Target, a DUF934 domain-containing protein from a Gammaproteobacteria bacterium: MSTLIKDNKLTEDPFTRIGVDDAIPAQGAVLVPLATWQDHREKLLRRGEPVGVWLKSDEHPEIIAGDVNHLQLIALEFPTFRDGRGYSYARLVRERYGFEGELRAVGDVLLEQLHYMGRVGFNAFEVDSEDALAELEIAARDFSVWYQPSADGRASSAQLRTELKRHG

Starting design, a 75-residue minibinder: SMEELKELLRELEELEAEAEELNPKLENIVFIAIILVEKLMKSDVSEEEYETKLERLRNVYNHLKAAVEAMKAAQ

Folding the sequences together gives this model.
Amino acid sequence: MSTLIKDNKLTEDPFTRIGVDDAIPAQGAVLVPLATWQDHREKLLRRGEPVGVWLKSDEHPEIIAGDVNHLQLIALEFPTFRDGRGYSYARLVRERYGFEGELRAVGDVLLEQLHYMGRVGFNAFEVDSEDALAELEIAARDFSVWYQPSADGRASSAQLRTELKRHG
Amino acid sequence: SMEELKELLRELEELEAEAEELNPKLENIVFIAIILVEKLMKSDVSEEEYETKLERLRNVYNHLKAAVEAMKAAQ
């Protein structure tokens, strides 16, 4: 089950996500693939209900640049955490296309990257709760081992000072 | 129990405030732990799954607290 974090709060997701072959709901907030937006834009707008578009990492946001004022949600997919295109897309969406709605990171989203994602324009993050807990357990153990003093204490203190300088 | 989870939430919130002054990656990790505790509070899971997740989150807190204490000692 996924967990939505929006504006630094645990948030219930009001959007129903549909696939390319799914019927468009008559009512309610809907999150659609790019192809569905392109094929059914006027139908989606006539509903008078909130609409969002899900962009894959190979679907450049310029395609919807003229539509951002009609959208309440843009979701940018990270197929792997190593795919950096979503960061550039977020900057374009905010800075160039002027989108002021919810910009959501979805897919393979690393917890340690949330701060940086916020800086490039994301205000919402979708994470799987079990994946998040497992990743959190790994990160917490790594922090405690890396920073925890040994019986002699010295190596850990040196590592801590080095790590703080890199993060500053 | 719900009381144990509320205590853990309070402890994590205190830890987040401390982490804010130390390391943004650590603060972010503590923030996510808070979110997962809140999620568990609202969840409809079995008592067994609840107790397992509570124990896992308590262990996360213990590791994060140790990291915060080590960073404070290095100042």

The site is a largely helical surface of the target. The binder's second helix lays nonpolar side chains against target Leu111, Leu114, Leu133 and Leu136, and reaches Ile5 and Leu10 near the target's N-terminus. Its third helix follows the target from Leu133 past Ala140 to Phe143 and Tyr147, meeting the acidic Glu130 and Glu137 along the way. All structures and outcomes here are a model's predictions, plausible but untested by experiment.

## Candidate 1: K25L/E38D

In the binder's second helix, Lys25 grazes target Phe143 and Glu38 grazes target Leu10. The K25L/E38D variant is one to drop, predicted to bind far worse than the starting design.

Both new side chains sit more firmly against those same partners, while binder Met71 loses Phe143. These contacts do not explain so large a loss.

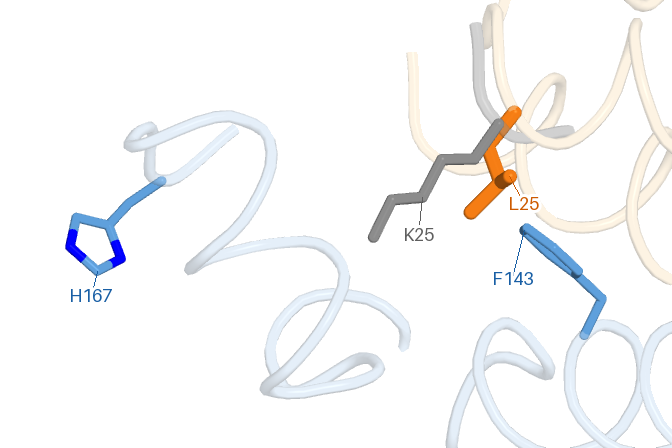
K25L near target Phe143 and His167, with the old side chain in gray, the new one in orange and target residues in blue. Each close-up shows one of several predicted models, with close polar atoms joined by dashes; only those that persist from model to model count as bonds in the text.

## Candidate 2: L36V

Binder Leu36, in the second helix, rests on target Ala132 and Leu133. The model classes L36V as strongly affinity-reducing relative to the parent sequence, the best design so far.

Val36 touches target Leu133 and Leu136 but misses Ala132. Binder Arg56 also loses its salt bridge to target Glu130, and binder Ile29 and Lys39 lose some packing. Valine is shorter, branches next to the backbone and is less suited to a helix, so it probably cannot reproduce leucine's fit.

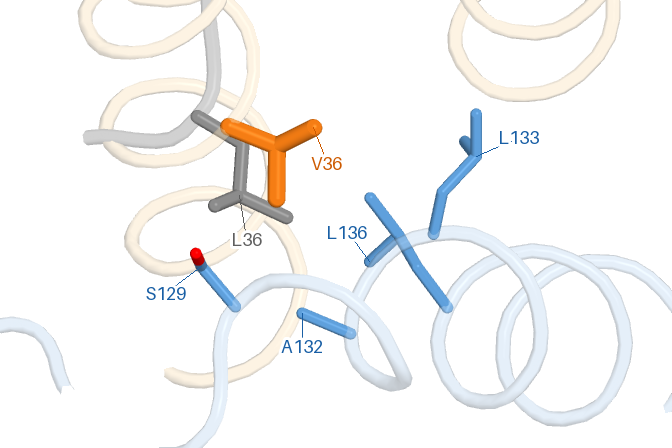
L36V beside target Ser129, Ala132, Leu133 and Leu136.

## Candidate 3: I29T/R56Q

Binder Ile29, in the second helix, contacts target Leu136 and Ala139. Arg56, in the third, lies against target Leu133 and forms salt bridges with Glu130 and Glu137. When you put I29T/R56Q into the binder, predicted affinity falls.

Thr29 touches target Phe143 instead of its former partners. Gln56 keeps the packing and hydrogen-bonds to Glu137, but has no charge for salt bridges. Either the reduced nonpolar cover or the lost charge pairing could be responsible.

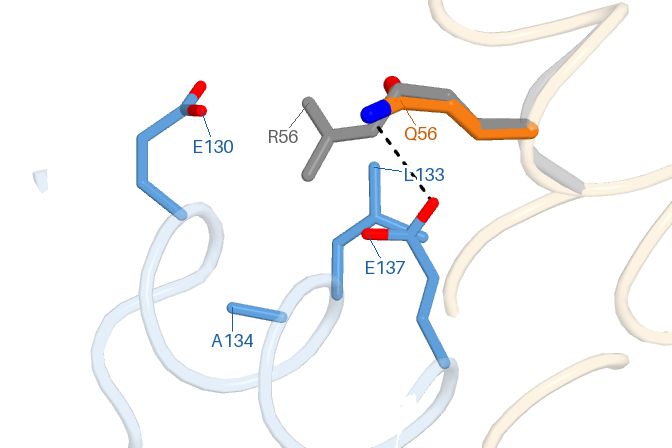
R56Q with target Glu130, Leu133, Ala134 and Glu137.

## Candidate 4: N28Q/E38Q

On the binder's second helix, Asn28 hydrogen-bonds to the backbone of target Leu111, and Glu38 only brushes target Leu10. N28Q/E38Q gives a predicted affinity gain and becomes the parent sequence.

Both glutamines keep their predecessors' contacts. Binder Ile29 gains target Phe143, and binder Lys39 gains a hydrogen bond to the backbone of target Ser2, though binder Ile32 leaves Leu114. A longer amide at 28 may let the helix settle better, or removing the charge at 38 may help; the two effects cannot be separated.

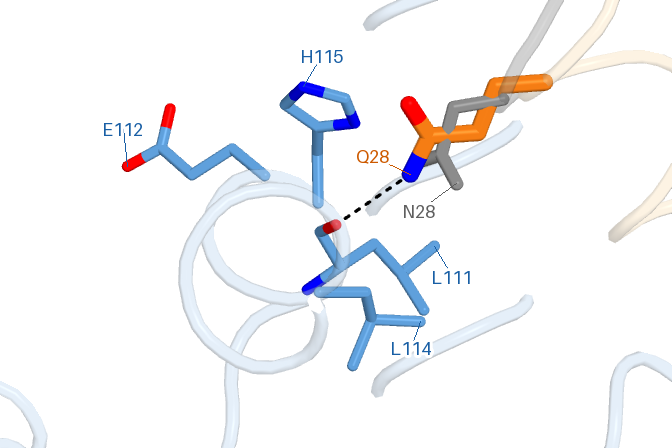
N28Q beside target Leu111, Glu112, Leu114 and His115.

## Candidate 5: L36R/L64V

Binder Leu36 now sits among target Ser129, Ala132, Leu133 and Leu136, while Leu64 in the third helix covers target Ala140. In the modelled complex, L36R/L64V binds far less favorably than the parent sequence.

The model cannot place this binder reliably, so there are no new contacts to read. Putting a charge into a mostly nonpolar patch is a likely cost, and shortening residue 64 may add to it.

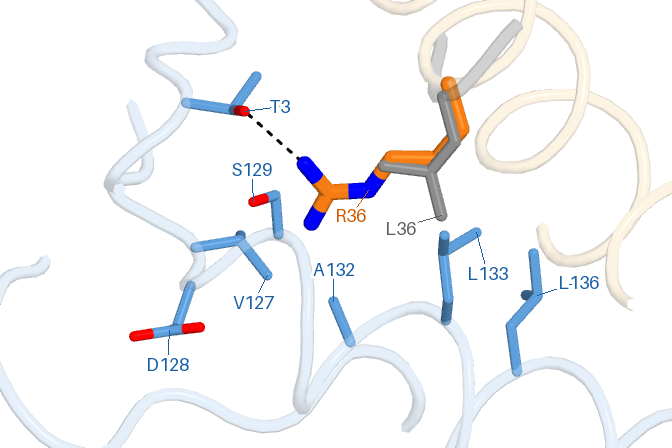
L36R with target residues including Ser129, Ala132, Leu133 and Leu136.

## Candidate 6: I32Y/H63Y

Binder Ile32, in the second helix, touches target Leu111 and Leu136. His63, in the third, lies against target Ala140, Arg141 and Ser144 and hydrogen-bonds to that serine. The I32Y/H63Y variant shows no real gain or loss in predicted binding and is not carried forward.

Tyr32 extends to target Ile5 and Leu114, whereas Tyr63 gives up Ser144 and its hydrogen bond. Some neighboring packing also disappears. A benefit at one position may be cancelling a cost at the other.

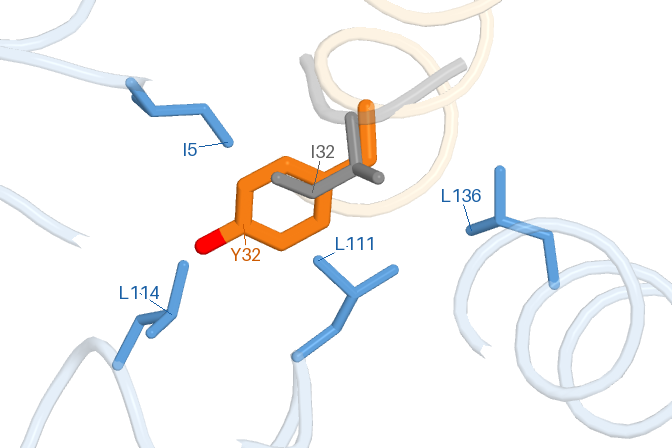
I32Y among target Ile5, Leu111, Leu114 and Leu136.

## Candidate 7: L36F/L57I

Binder Leu36 and Leu57 meet target Leu133 from neighboring helices, with Leu36 also touching Ser129, Ala132 and Leu136. By prediction, L36F/L57I is a strongly affinity-reducing pair.

Phe36 keeps all its partners except Ser129, but Ile57 scarcely reaches Leu133. Binder Lys39 moves its hydrogen bonding from target Ser2 to Thr3 and Ser129. Since both replacements are nonpolar, side-chain shape seems to matter around Leu133.

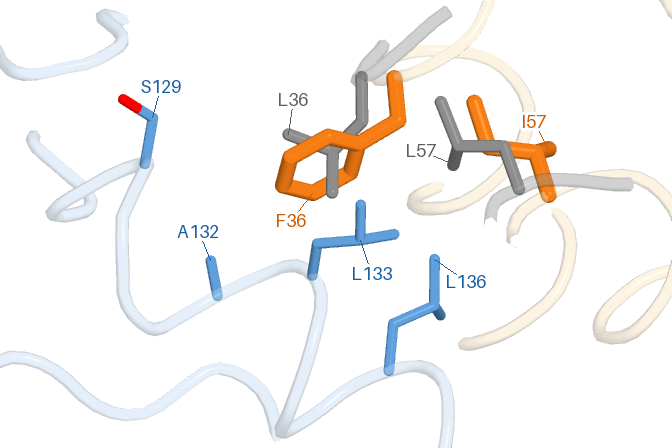
L36F/L57I with target Ser129, Ala132, Leu133 and Leu136.

## Candidate 8: V60Y/H63W

In the binder's third helix, Val60 sits against target Leu136 and Glu137, a turn from His63 and its hydrogen bond to target Ser144. With V60Y/H63W in the binder, computed affinity falls steeply.

No dependable arrangement of the complex emerges. Two large rings probably need more room than the facing helices allow, although either might be enough to cause the loss.

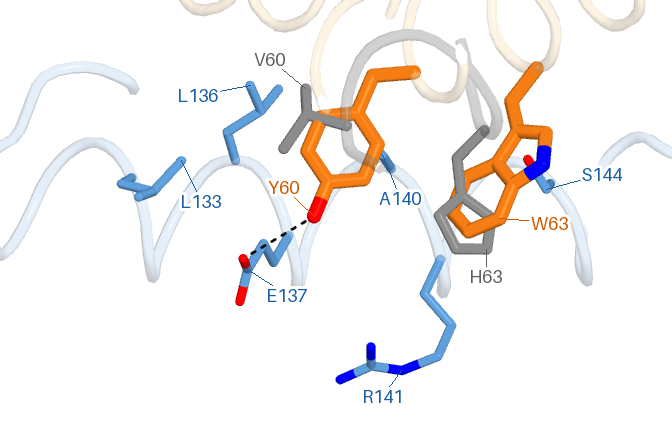
V60Y/H63W with target Leu133, Leu136, Glu137, Ala140, Arg141 and Ser144.

## Candidate 9: L57K/V60N

Binder Leu57 covers target Leu133, and binder Val60 covers target Leu136 and Glu137. L57K/V60N leads to a large loss of predicted affinity.

The binding geometry is again uncertain. A charged lysine and a polar asparagine are plausibly poor partners for the target's leucines, because burying them costs their interactions with water.

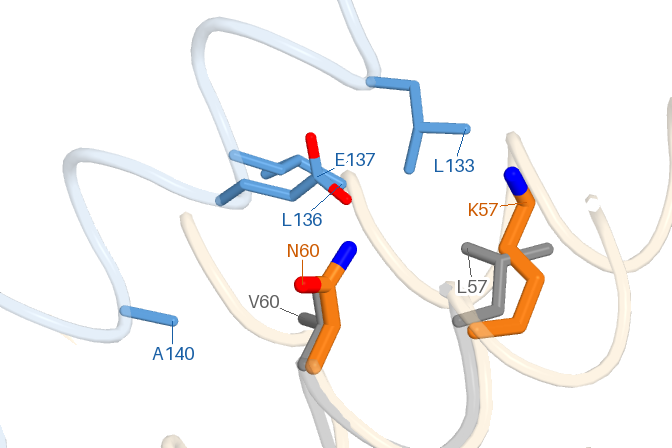
L57K/V60N laid onto the parent's pose, with target Leu133, Leu136, Glu137 and Ala140.

## Candidate 10: R56N/A67D

Binder Arg56 pairs with target Glu130 and Glu137, while Ala67, farther along the third helix, touches target Phe143. In the computed complex, R56N/A67D binds much less favorably than the parent sequence.

Asn56 hydrogen-bonds to Glu137 in place of the salt bridges. Asp67 lies against target Phe143 and Ser144, and binder His63 loses its hydrogen bond to that serine. Removing a positive charge near acids and placing an acid against a nonpolar ring could both hurt.

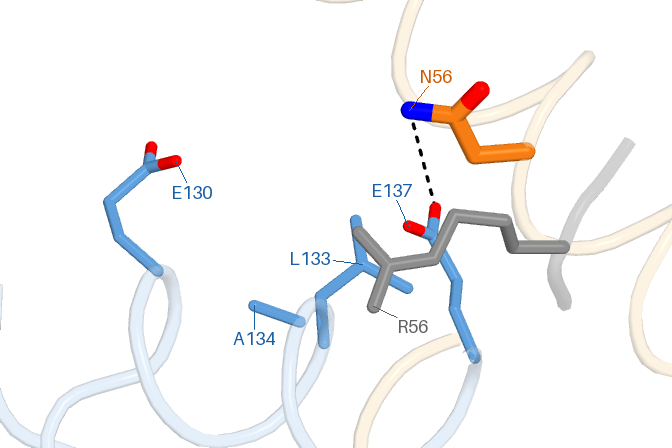
R56N with target Glu130, Leu133, Ala134 and Glu137.

## Candidate 11: Q38V/H63E

Binder Gln38 makes only glancing contact with target Leu10, whereas binder His63 engages target Ala140, Arg141 and Ser144. The Q38V/H63E variant is dropped, as it is expected to bind far worse.

Val38 remains peripheral. Glu63 forms a salt bridge with Arg141 but loses Ser144, and binder Ile35 comes away from target Ile5 and Lys9. The new charge pair apparently cannot offset the lost hydrogen bond and packing, and valine may also weaken the second helix.

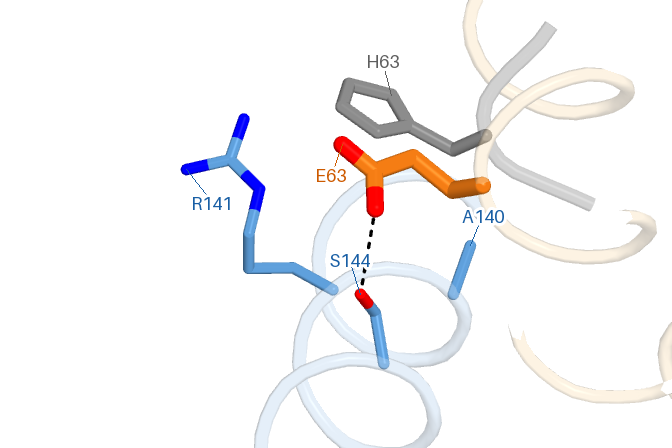
H63E facing target Ala140, Arg141 and Ser144.

## Candidate 12: I29Y/A66E

Binder Ile29 contacts target Leu136, Ala139 and Phe143. Ala66, in the binder's third helix, has no consistent partner. The model classes I29Y/A66E as affinity-enhancing, and both mutations join the parent sequence.

Tyr29 keeps the same partners, and Glu66 just reaches target Ser144. Binder Ile32 and Leu36 both lose Leu136, and Leu36 also loses Ser129. The broad ring may cover this nonpolar patch better than isoleucine does, though its effect is not isolated.

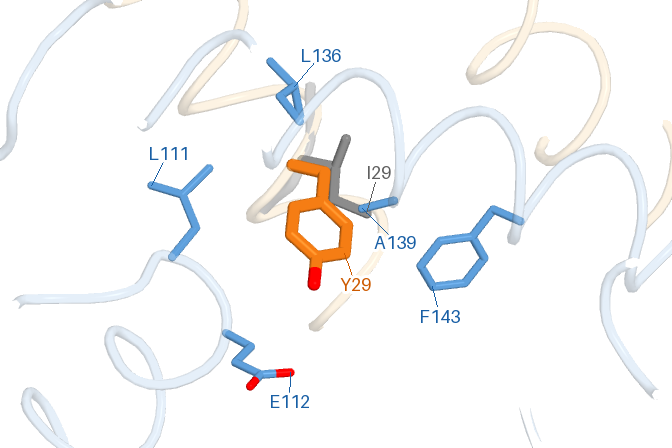
I29Y with target Leu111, Glu112, Leu136, Ala139 and Phe143.

## Candidate 13: N23Q

Asn23, in a binder loop, lightly touches target Phe143 and Tyr147. When you introduce N23Q, predicted affinity roughly holds, and the parent sequence stays as it is.

Gln23 makes the same faint contacts, while binder His63 loses its packing against target Ser144. The position is probably too peripheral for an extra methylene to matter.

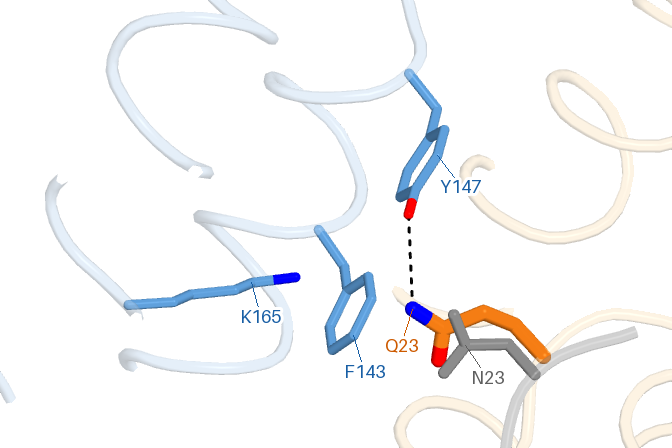
N23Q near target Phe143, Tyr147 and Lys165.

## Candidate 14: R56V/V60T

Binder Arg56 bridges target Glu130 and Glu137, and binder Val60 lies on target Leu136 and Glu137. R56V/V60T results in a predicted affinity loss.

Val56 still touches target Leu133 and Glu137 without the salt bridges, and Thr60 keeps only Leu136. Binder Lys53 now pairs with Glu130, but binder Glu49 brings a like charge close to it. The substitute salt bridge may compensate only partly, and threonine's hydroxyl may suit Leu136 poorly.

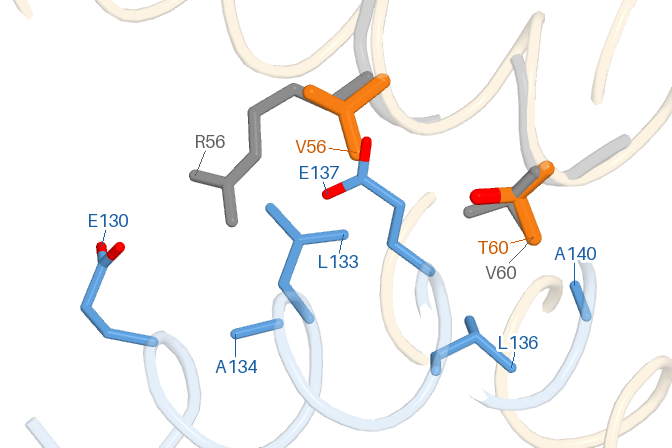
R56V/V60T with target residues including Glu130, Leu133, Leu136 and Glu137.

## Candidate 15: E66G

Binder Glu66 skims target Ser144 at the edge of the interface. In the modelled complex, E66G binds about as favorably as the parent sequence, which keeps Glu66.

The backbone of Gly66 hydrogen-bonds to target Gln148, and binder Leu36 regains Ser129. The glutamate side chain appears dispensable, which suggests that Tyr29 is the likelier source of the gain in candidate 12.

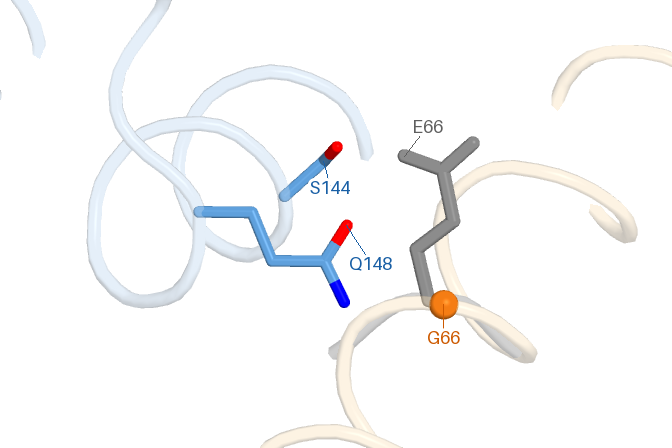
E66G near target Ser144 and Gln148.

## Candidate 16: I32Y

In the current parent sequence, binder Ile32 rests only on target Leu111. The I32Y variant is a keeper, predicted to bind better, and it becomes the parent sequence.

Tyr32 spans target Leu111 and Leu114, and binder Gln28 switches its hydrogen bond from the Leu111 backbone to target His115. The ring probably covers nonpolar surface beyond isoleucine's reach. H63Y may mask this benefit in candidate 6, although that design also lacks Tyr29 and Glu66.

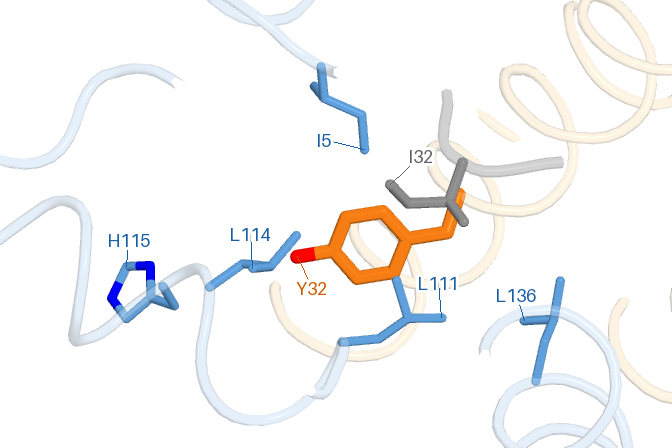
I32Y with target Ile5, Leu111, Leu114, His115 and Leu136.

## Candidate 17: R56N/V60L

Binder Arg56 still pairs with target Glu130 and Glu137, a turn from where Val60 meets target Leu136 and Glu137. The prediction classes R56N/V60L as strongly affinity-reducing.

Asn56 retains only target Leu133. Leu60 adds Leu133 and a backbone hydrogen bond to Glu137, but binder Leu57 loses Leu133, His63 loses Ala140, and Gln28 loses its bond to His115. The larger leucine may displace its neighbors, compounding the loss of the salt bridges.

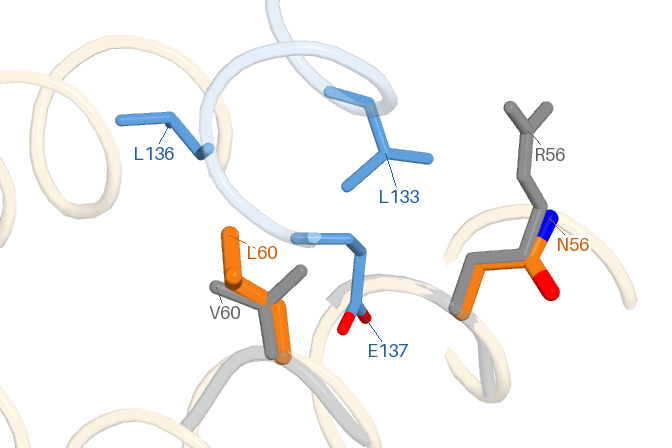
R56N/V60L with target Leu133, Leu136 and Glu137, the parent binder laid onto the new pose.

## What the target favors

The best design is candidate 16, which carries N28Q/I29Y/I32Y/E38Q/A66E. It is predicted to bind far better than the starting design, and its interface is modelled with confidence.

Final sequence: SMEELKELLRELEELEAEAEELNPKLEQYVFYAIILVQKLMKSDVSEEEYETKLERLRNVYNHLKEAVEAMKAAQ

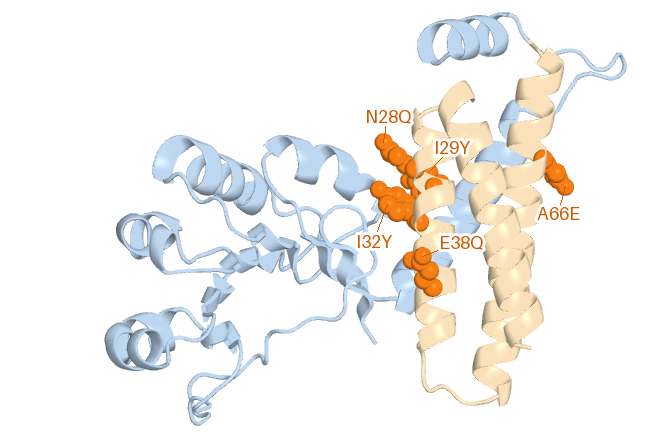
The final complex, with the target in pale blue, the binder in pale orange and side chains that differ from the start as orange spheres.

On the binder's second helix, the predictions favor tyrosine at 32 over target Leu111 and Leu114, and probably tyrosine at 29 over target Leu136, Ala139 and Phe143. Glutamines at 28 and 38 are favored as a pair, with Gln28 hydrogen-bonding to target His115. Position 36 does best with leucine: valine alone is very costly, and the variants containing phenylalanine or arginine also fare far worse.

On the third helix, the evidence for the main contacts comes from paired mutations and is less specific. It favors arginine at 56 for target Glu130 and Glu137, leucine at 57 against target Leu133, a compact nonpolar valine at 60, and histidine at 63 to hydrogen-bond with target Ser144. Binder Leu26, Phe31, Ile35, Lys39, Ala70 and Met71 also form part of the interface but remain untested, while peripheral positions 23 and 66 tolerate the changes tried.

The predictions argue against removing the positive charge at 56, adding bulk or polarity at 60, or placing charges at 36, 57, 63 or 67. They favor a binder that keeps its close fit and charge pairing around target Leu133 and Glu137, and puts its extra aromatic surface at 29 and 32.